# Nanobody substitutions against a response regulator

The target is a response regulator.

Target sequence: MKSYKYIDVLIAEDDYLVSKMIRGKLEQTGFTIVGEAADGRQAVDMTLLMQPDVVLMDIEMPTMGGLEAAEEIQRNAPTPVVILTAYDTPELIVKASEVGVGAYLRKPPHARDLESAITVALARFGDLMEMARLNEALQQSNAELQTALNQIQTLKGLLPICAQCKKIRDDKGYWHEVEVYIREHSDADFSHGLCPHCLRALYPDFYSGTG

Starting nanobody, numbered sequentially like the target: EVQLVESGGGLVQPGGSLRLSCAASGFTISSYKMSWVRQAPGKGLEWIGRIVARGDKRYNPSLKSLVTISRDNSKNTLYLQMNSLRAEDTATYYCAREFPYGRGSPDRLGDFLDYWGQGTTVTVSS

Here is the predicted structure of the unmutated complex.
């Protein structure tokens, strides 16, 4: 026999008799009910405070409807949601899918239907959260790659050079002699010679240099 | 890095009491749902109970009168108090952290828990 005693369920249903019927069917199946909310605002607040594993959410509730509540739950306290409805119109199915609820059920639900819907909602929610985690990691990796590419492109067209000593700054902020930098960042190499101006200055008739 | 280390197991006589500890590192236990689970020799996993982030506790109904879960947030440590121990309580006892968002199948307890300790063995024997 499967056991669901470690699964905490919050019921959000404004009709007392319907809520009591749902509680009975959940307890028959072995789930734990941690609270009953009478409107969508209570459902959101209780989800944050009680941290249920799954929320059974009636669509039609006063003050805040079930889909609005489910949407706020996904933003502020991500939790699997199973929608309960008297009618399953095509518009409702589309809206439920857009909010990302795990499943929906027609009222009144049978105990087996509740078990199946909760199981599917937990599995789907787990998959969605893993996909969100992977997407976040991918976006972070892409941002790191863009930063590295921008550092490479800074070197492509202009070399940052000190106006006074003519050293070149590398991408880590260290300053290098021009000869060292060019040799390390290209396949160029240097031969040694003196320009005509320097030849005249060093040989002969070199007058007193600066101190 | 997440680690859970259980301690406090050992040999105890029938009718005795024992308190198990689970020291957590790499995360704050008050931010997660935490569970105690046991496995008797040759048996499957049995869920004992949980404490949610806010502090509310839930117990396996068959064990509710025998066990109490608590935690000390200043020591980042989870506790399991067991009383009136019987031979059938002989098992390896594990603390475990639950997946933050319900990942895994609800009918496979082990898939619902993402980090486990190495376990501490309790033997109830005269």
């Amino acid at each position: 026999m499967k056991s669901y005693k470690y699964i905490d369920v919050l019921i959000a249903e404004d009709d007392y008799l319907v809520s009591k019927m749902i509680r009975g069917k959940l307890e028959q199946t072995g789930f734990t009910i941690v609270g009953e909310a009478a409107d969508g605002r209570q459902a959101v607040d209780m989800t944050l405070l009680m941290q249920p594993d799954v929320v059974l959410m009636d669509i039609e509730m006063p003050t805040m409807g079930g889909l609005e509540a489910a949407e706020e739950i996904q933003r502020n306290a991500p939790t699997p949601v199973v929608i309960l409805t008297a009618y399953d119109t095509p518009e409702l199915i589309v809206k439920a899918s857009e909010v990302g609820v795990g499943a929906y059920l027609r009222k009144p639900p049978h105990a087996r239907d509740l078990e199946s819907a909760i199981t599917v909602a937990l599995a789907r929610f787990g998959d969605l959260m893993e996909m969100a985690r992977l997407n976040e990691a991918l976006q972070q990796s892409n941002a790191e790659l863009q930063t590295a590419l921008n550092q490479i492109q800074t070197l492509k067209g202009l070399l940052p050079i000190c106006a006074q000593c003519k050293k070149i700054r590398d991408d880590k902020g260290y300053w290098h002699e021009v000869e060292v930098y060019i040799r390390e960042h290209s396949d160029a190499d240097f031969s040694h010679g003196l320009c005509p101006h320097c030849l005249r200055a060093l040989y002969p008739d070199f007058y007193s240099g600066t101190g | 890095e997440v680690q859970l280390v259980e301690s406090g197991g050992g040999l105890v006589q029938p009718g005795g009491s024992l308190r198990l500890s689970c020291a957590a590192s790499g995360f704050t236990i008050s931010s997660y749902k935490m569970s105690w689970v046991r496995q008797a020799p040759g048996k499957g996993l049995e869920w004992i109970g949980r404490i949610v982030a806010r502090g509310d506790k839930r117990y396996n109904p068959s064990l509710k009168s025998l066990v109490t879960i608590s935690r000390d947030n200043s020591k980042n440590t989870l506790y399991l108090q067991m009383n009136s121990l019987r031979a059938e309580d002989t098992a390896t006892y594990y603390c475990a952290r639950e997946f933050p968002y319900g990942r895994g199948s609800p009918d496979r307890l082990g898939d619902f828990l993402d980090y486990w300790g190495q376990g501490t063995t309790v033997t109830v024997s005269s």

All structures and binding effects here are model predictions, so experiments might show something different.

## A to N at position 53, Y to S at position 101, R to I at position 108

Q: What do these CDR2 and CDR3 substitutions do together?

A: They are predicted to be very damaging. Binder A53 originally makes a backbone hydrogen bond to target Q51, Y101 rests against target F125 and M129, and R108 grazes target Y6. The mutant cannot be placed reliably, so lost aromatic packing is only one possible cause.

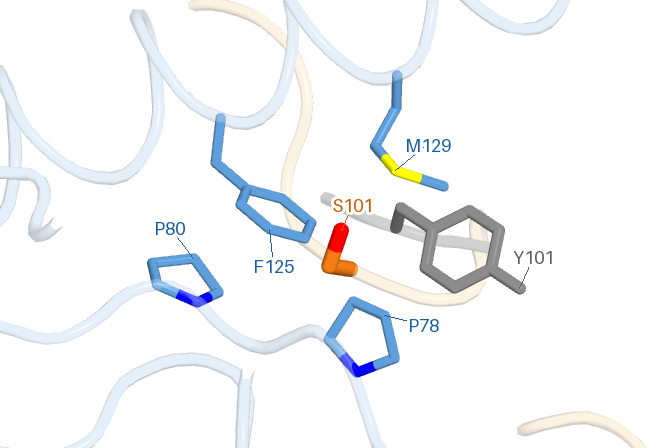
Y to S at position 101, with the old side chain gray, the new one orange, and target residues including F125 and M129 blue. Each close-up shows one of several predicted models, with close polar atoms joined by dashes; the description keeps to bonds found in a majority of the models.

## D to Y at position 56

Q: How does an aromatic ring fare at this CDR2 site?

A: It is expected to help, and joins the parent sequence. Aspartate has no lasting target contact, whereas tyrosine lies against target M50, whose nonpolar side chain plausibly suits a ring. Binder R58 also gains hydrogen bonds, though binder R50 loses one.

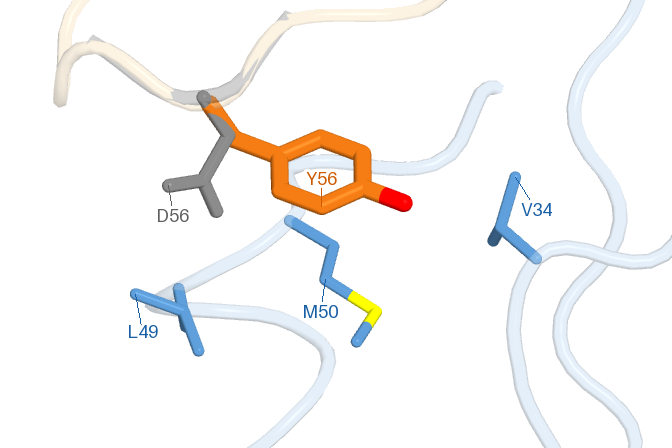
D to Y at position 56 near target M50, with the old binder overlaid on the new pose.

## R to K at position 50, Y to M at position 56

Q: What if CDR2 takes another cation and another hydrophobic residue?

A: The calculation strongly disfavors the pair. Lysine keeps the salt bridges to target D8 and D53, and methionine touches target L49 as well as M50. However, binder A53 and R58 lose hydrogen bonds, suggesting that the loop fits less well.

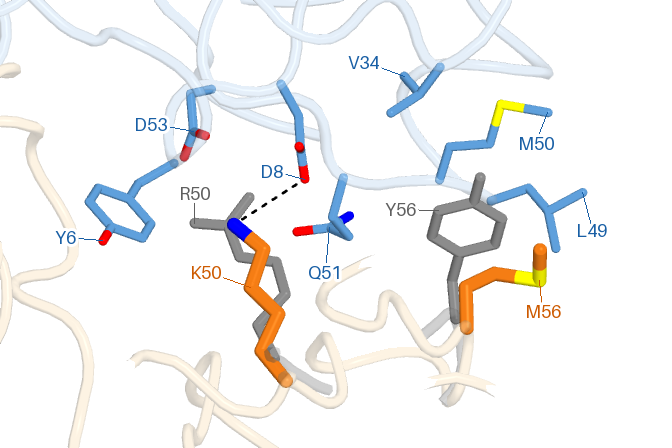
R to K at position 50 and Y to M at position 56, near target D8, M50 and D53.

## R to L at position 50

Q: How does a nonpolar side chain compare with this CDR2 arginine?

A: The predicted effect is strongly negative, and no dependable pose emerges. Arginine pairs with target D8 and D53, so leucine probably leaves these acids short of a positive partner.

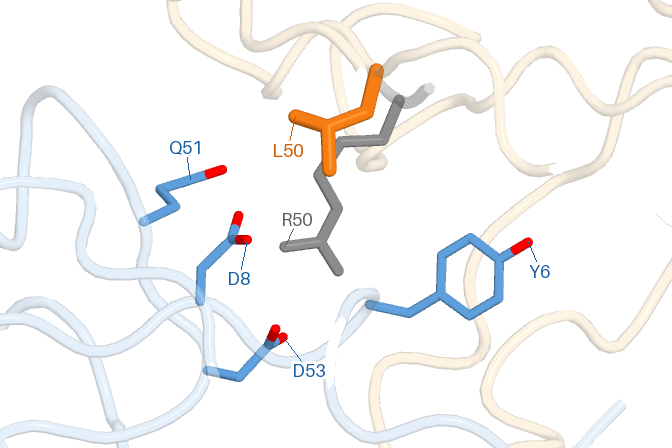
R to L at position 50, beside target D8 and D53.

## R to Y at position 54

Q: What does tyrosine do further along CDR2?

A: It is expected to hurt. The backbone hydrogen bond to target Q51 survives, and the ring adds contact with target L48 and L49. Lost hydrogen bonds from binder R58 and P106 may outweigh that packing.

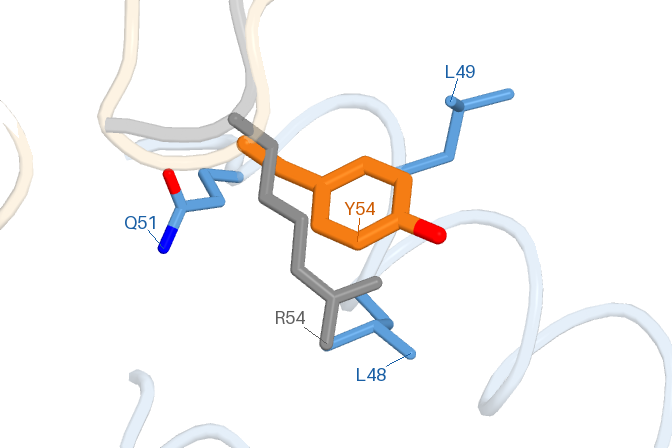
R to Y at position 54, with target L48, L49 and Q51.

## R to N at position 50, V to L at position 52, G to Q at position 102

Q: How does this mutant spanning CDR2 and CDR3 fare?

A: It is heavily disfavored by the calculation, and its placement is uncertain. In the parent sequence, V52 touches target Q51 and G102 skims target L122 and G126. Removing the charge that pairs with target D8 and D53 is a likely cause, though not isolated here.

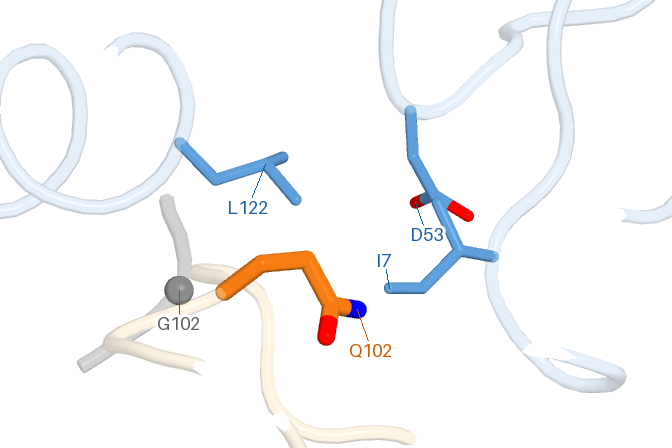
G to Q at position 102, with target I7, D53 and L122.

## V to T at position 52

Q: What happens when a hydroxyl replaces a methyl in CDR2?

A: The predicted effect is negative. Both side chains touch target Q51, but binder W47 loses contact with target K5, and binder P106 loses its hydrogen bond to target Y6. The local contacts do not explain these changes.

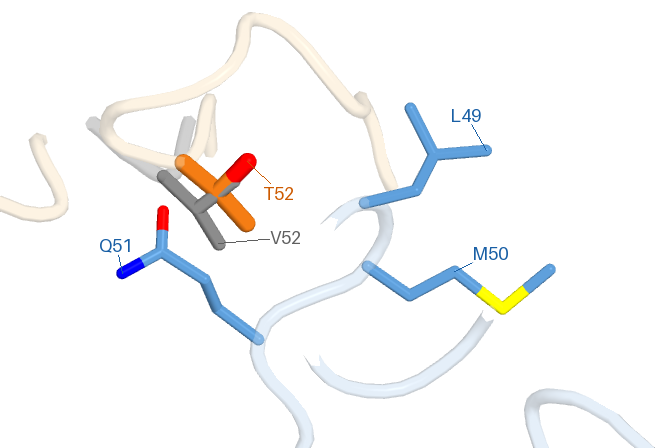
V to T at position 52, near target M50 and Q51.

## K to R at position 33, A to T at position 53

Q: What comes of enlarging one residue each in CDR1 and CDR2?

A: The pair is predicted to be advantageous and enters the parent sequence. Arginine preserves lysine's contacts with target Q51 and D53. Threonine keeps alanine's backbone bond to target Q51, adding packing and another hydrogen bond there. This fuller engagement may offset a salt bridge and a hydrogen bond lost nearby, but neither substitution is tested alone.

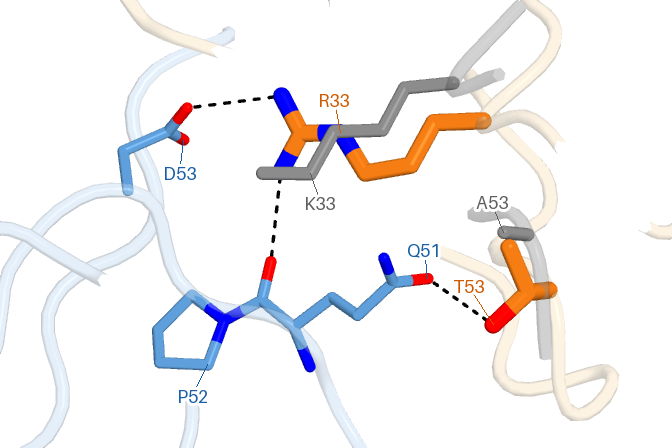
K to R at position 33 and A to T at position 53, with target Q51, P52 and D53.

## R to Y at position 58

Q: How does a ring compare with arginine at this end of CDR2?

A: It is expected to hurt badly. Arginine forms a salt bridge with target D8, hydrogen bonds to the target K5 backbone, and lies along target T32 and V34. The mutant has no reliable pose, perhaps because tyrosine cannot supply that combination of charge and reach.

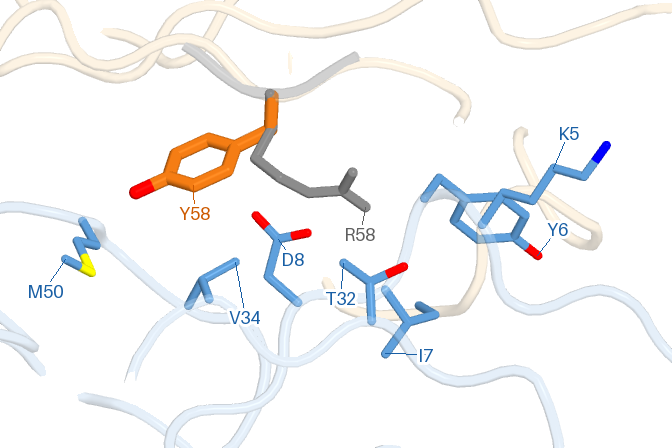
R to Y at position 58, overlaid on the earlier pose near target K5, D8 and T32.

## T to D at position 53, G to M at position 104, P to I at position 106

Q: What about an acid in CDR2 and more bulk in CDR3?

A: The calculation strongly disfavors this mutant. Aspartate retains a hydrogen bond to target Q51 but loses threonine's backbone bond and packing. Isoleucine touches target K2 and Y4 while giving up proline's contacts with target Y6, T119 and L122. Methionine, like glycine, hardly reaches the target, so the other two sites look more responsible.

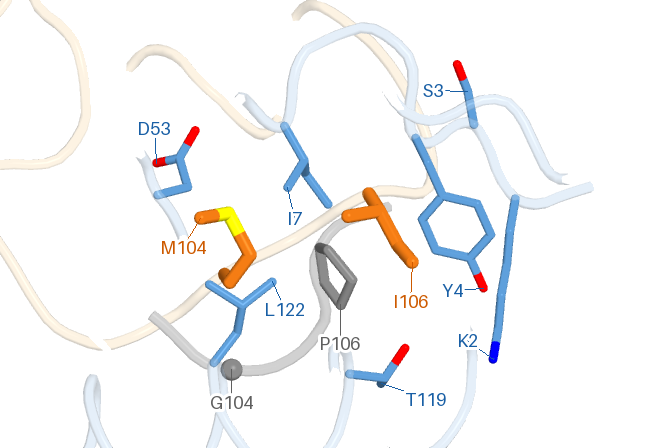
P to I at position 106 and G to M at position 104, near target K2, Y4 and L122.

## V to T at position 52, alongside R33 and T53

Q: How does this threonine behave in the updated parent sequence?

A: Here it is predicted to be severely damaging. Valine now touches both target M50 and Q51, while threonine keeps only the latter. A polar hydroxyl probably suits the neighboring methionine less well than a methyl does.

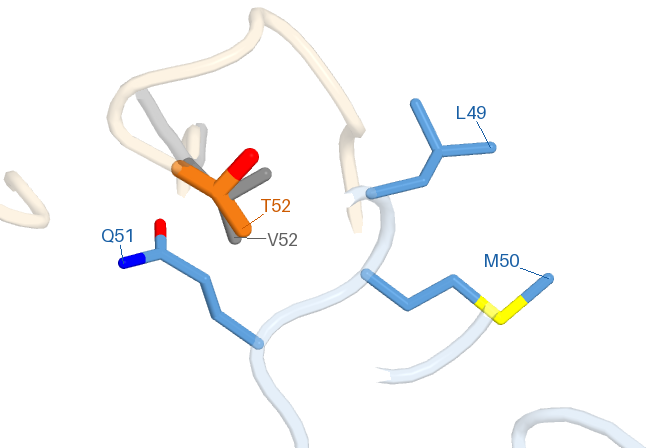
V to T at position 52, with target L49, M50 and Q51.

## R to F at position 50, L to Y at position 109, F to Q at position 112

Q: What follows from redistributing aromatic rings across CDR2 and CDR3?

A: A large negative effect is predicted, with no trustworthy pose. The mutant removes arginine's salt bridge to target D8 and replaces two hydrophobic residues that sit against target Y6. Any of the three could contribute.

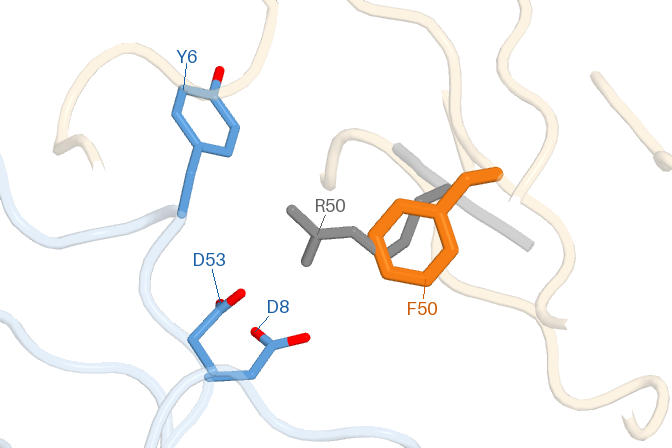
R to F at position 50, near target Y6, D8 and D53.

## D to I at position 107, R to L at position 108, L to M at position 113

Q: How does a more hydrophobic CDR3 fare?

A: It is favored by the calculation, and all three substitutions join the parent sequence. Where aspartate only brushes the surface, isoleucine nestles among target Y4, I7, T119 and L122, with backbone hydrogen bonds to target Y4 and Y6. Position 108 loses its backbone bond to target Y6, and position 113 has no steady contact either way. Filling the largely nonpolar patch plausibly explains the gain, although I107 is not tested separately.

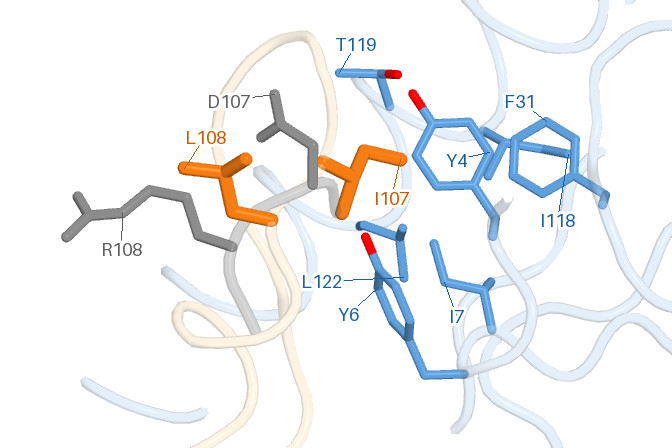
D to I at position 107 and R to L at position 108, with target Y4, Y6, I7 and L122.

## R to H at position 58

Q: What does histidine do at this CDR2 position?

A: It is expected to hurt. Histidine hydrogen bonds to target D8 and the target M50 backbone, but the pose shifts, and arginine's salt bridge and bond to target K5 disappear. A shorter, mostly neutral side chain seems only a partial replacement.

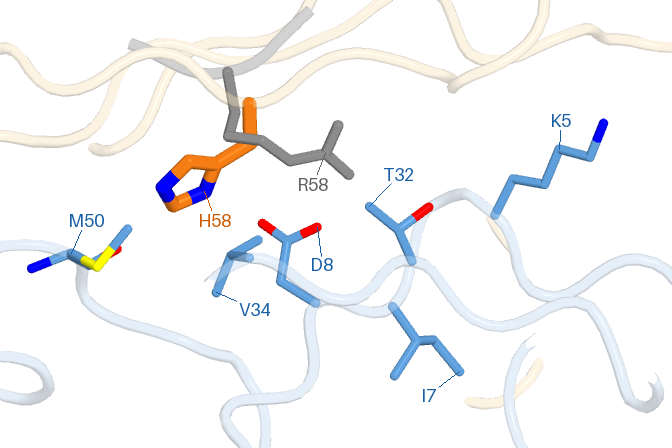
R to H at position 58, among target K5, D8, V34 and M50.

## R to K at position 58, D to G at position 114

Q: What if CDR2 takes lysine while CDR3 takes glycine?

A: The predicted effect is sharply negative. Lysine keeps the salt bridge to target D8 but loses the hydrogen bond to target K5, and glycine gives up aspartate's salt bridge to target R133. The pose shifts, and either loss could matter.

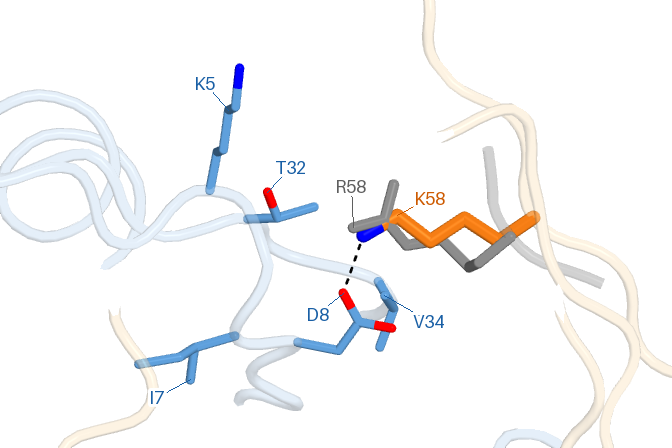
R to K at position 58, beside target K5, D8 and T32.

## Y to F at position 56, R to L at position 58

Q: How do two less polar CDR2 residues perform?

A: They are predicted to be highly damaging. Phenylalanine preserves tyrosine's contact with target M50. Leucine still touches target D8, T32 and V34 but lacks arginine's salt bridge and hydrogen bond, suggesting that packing alone is insufficient.

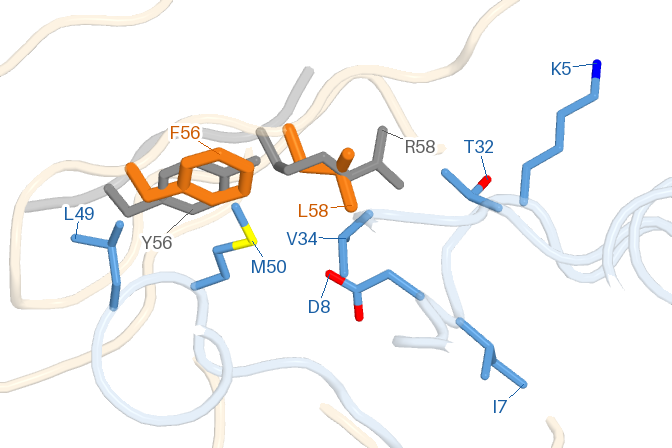
R to L at position 58 and Y to F at position 56, near target D8, V34 and M50.

## F to L at position 99, Y to F at position 101

Q: What results from trimming two CDR3 side chains?

A: The mutant is disfavored by the calculation. Binder F99 lies against target M129, E130 and R133, whereas leucine makes no stable contact. Position 101 moves from target E130 to M129. Reduced coverage of this helix is a plausible cause.

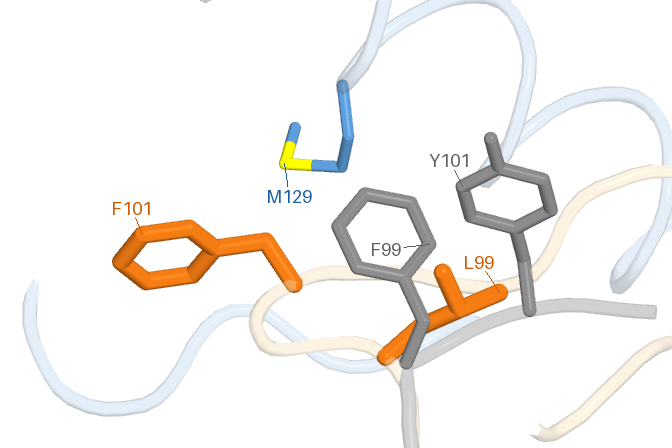
Y to F at position 101 and F to L at position 99 near target M129, with the old binder overlaid on the new pose.

## The resulting design and what the target wants

The best design carries R33, T53, Y56, I107, L108 and M113, and the calculation favors it strongly over the start.

Final sequence: EVQLVESGGGLVQPGGSLRLSCAASGFTISSYRMSWVRQAPGKGLEWIGRIVTRGYKRYNPSLKSLVTISRDNSKNTLYLQMNSLRAEDTATYYCAREFPYGRGSPILLGDFMDYWGQGTTVTVSS

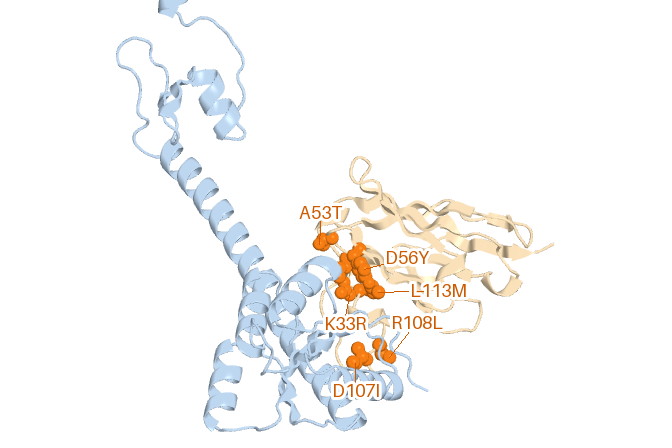
The final complex, with the target pale blue, the binder pale orange and side chains that differ from the start as orange spheres.

The predictions favor arginines at binder positions 33, 50 and 58, facing the target's acidic D8 and D53 and hydrogen bonding to nearby backbone. Around target M50 and Q51, they favor a binder with nonpolar V52, hydrogen-bonding T53 and aromatic Y56.

In CDR3, the preferred design sets hydrophobic I107, L109 and F112 against the target patch around Y4, Y6 and I7. Binder F99, P100 and Y101 cover the target helix, while binder R103 and D114 pair with target D127 and R133. These CDR3 preferences are less certain, since they rest on combined substitutions and modelled contacts.

The predictions argue against replacing binder R50 or R58, making position 52 polar, or adding tyrosine at position 54. Extra packing appears most useful where it leaves the charged contacts to target D8 intact.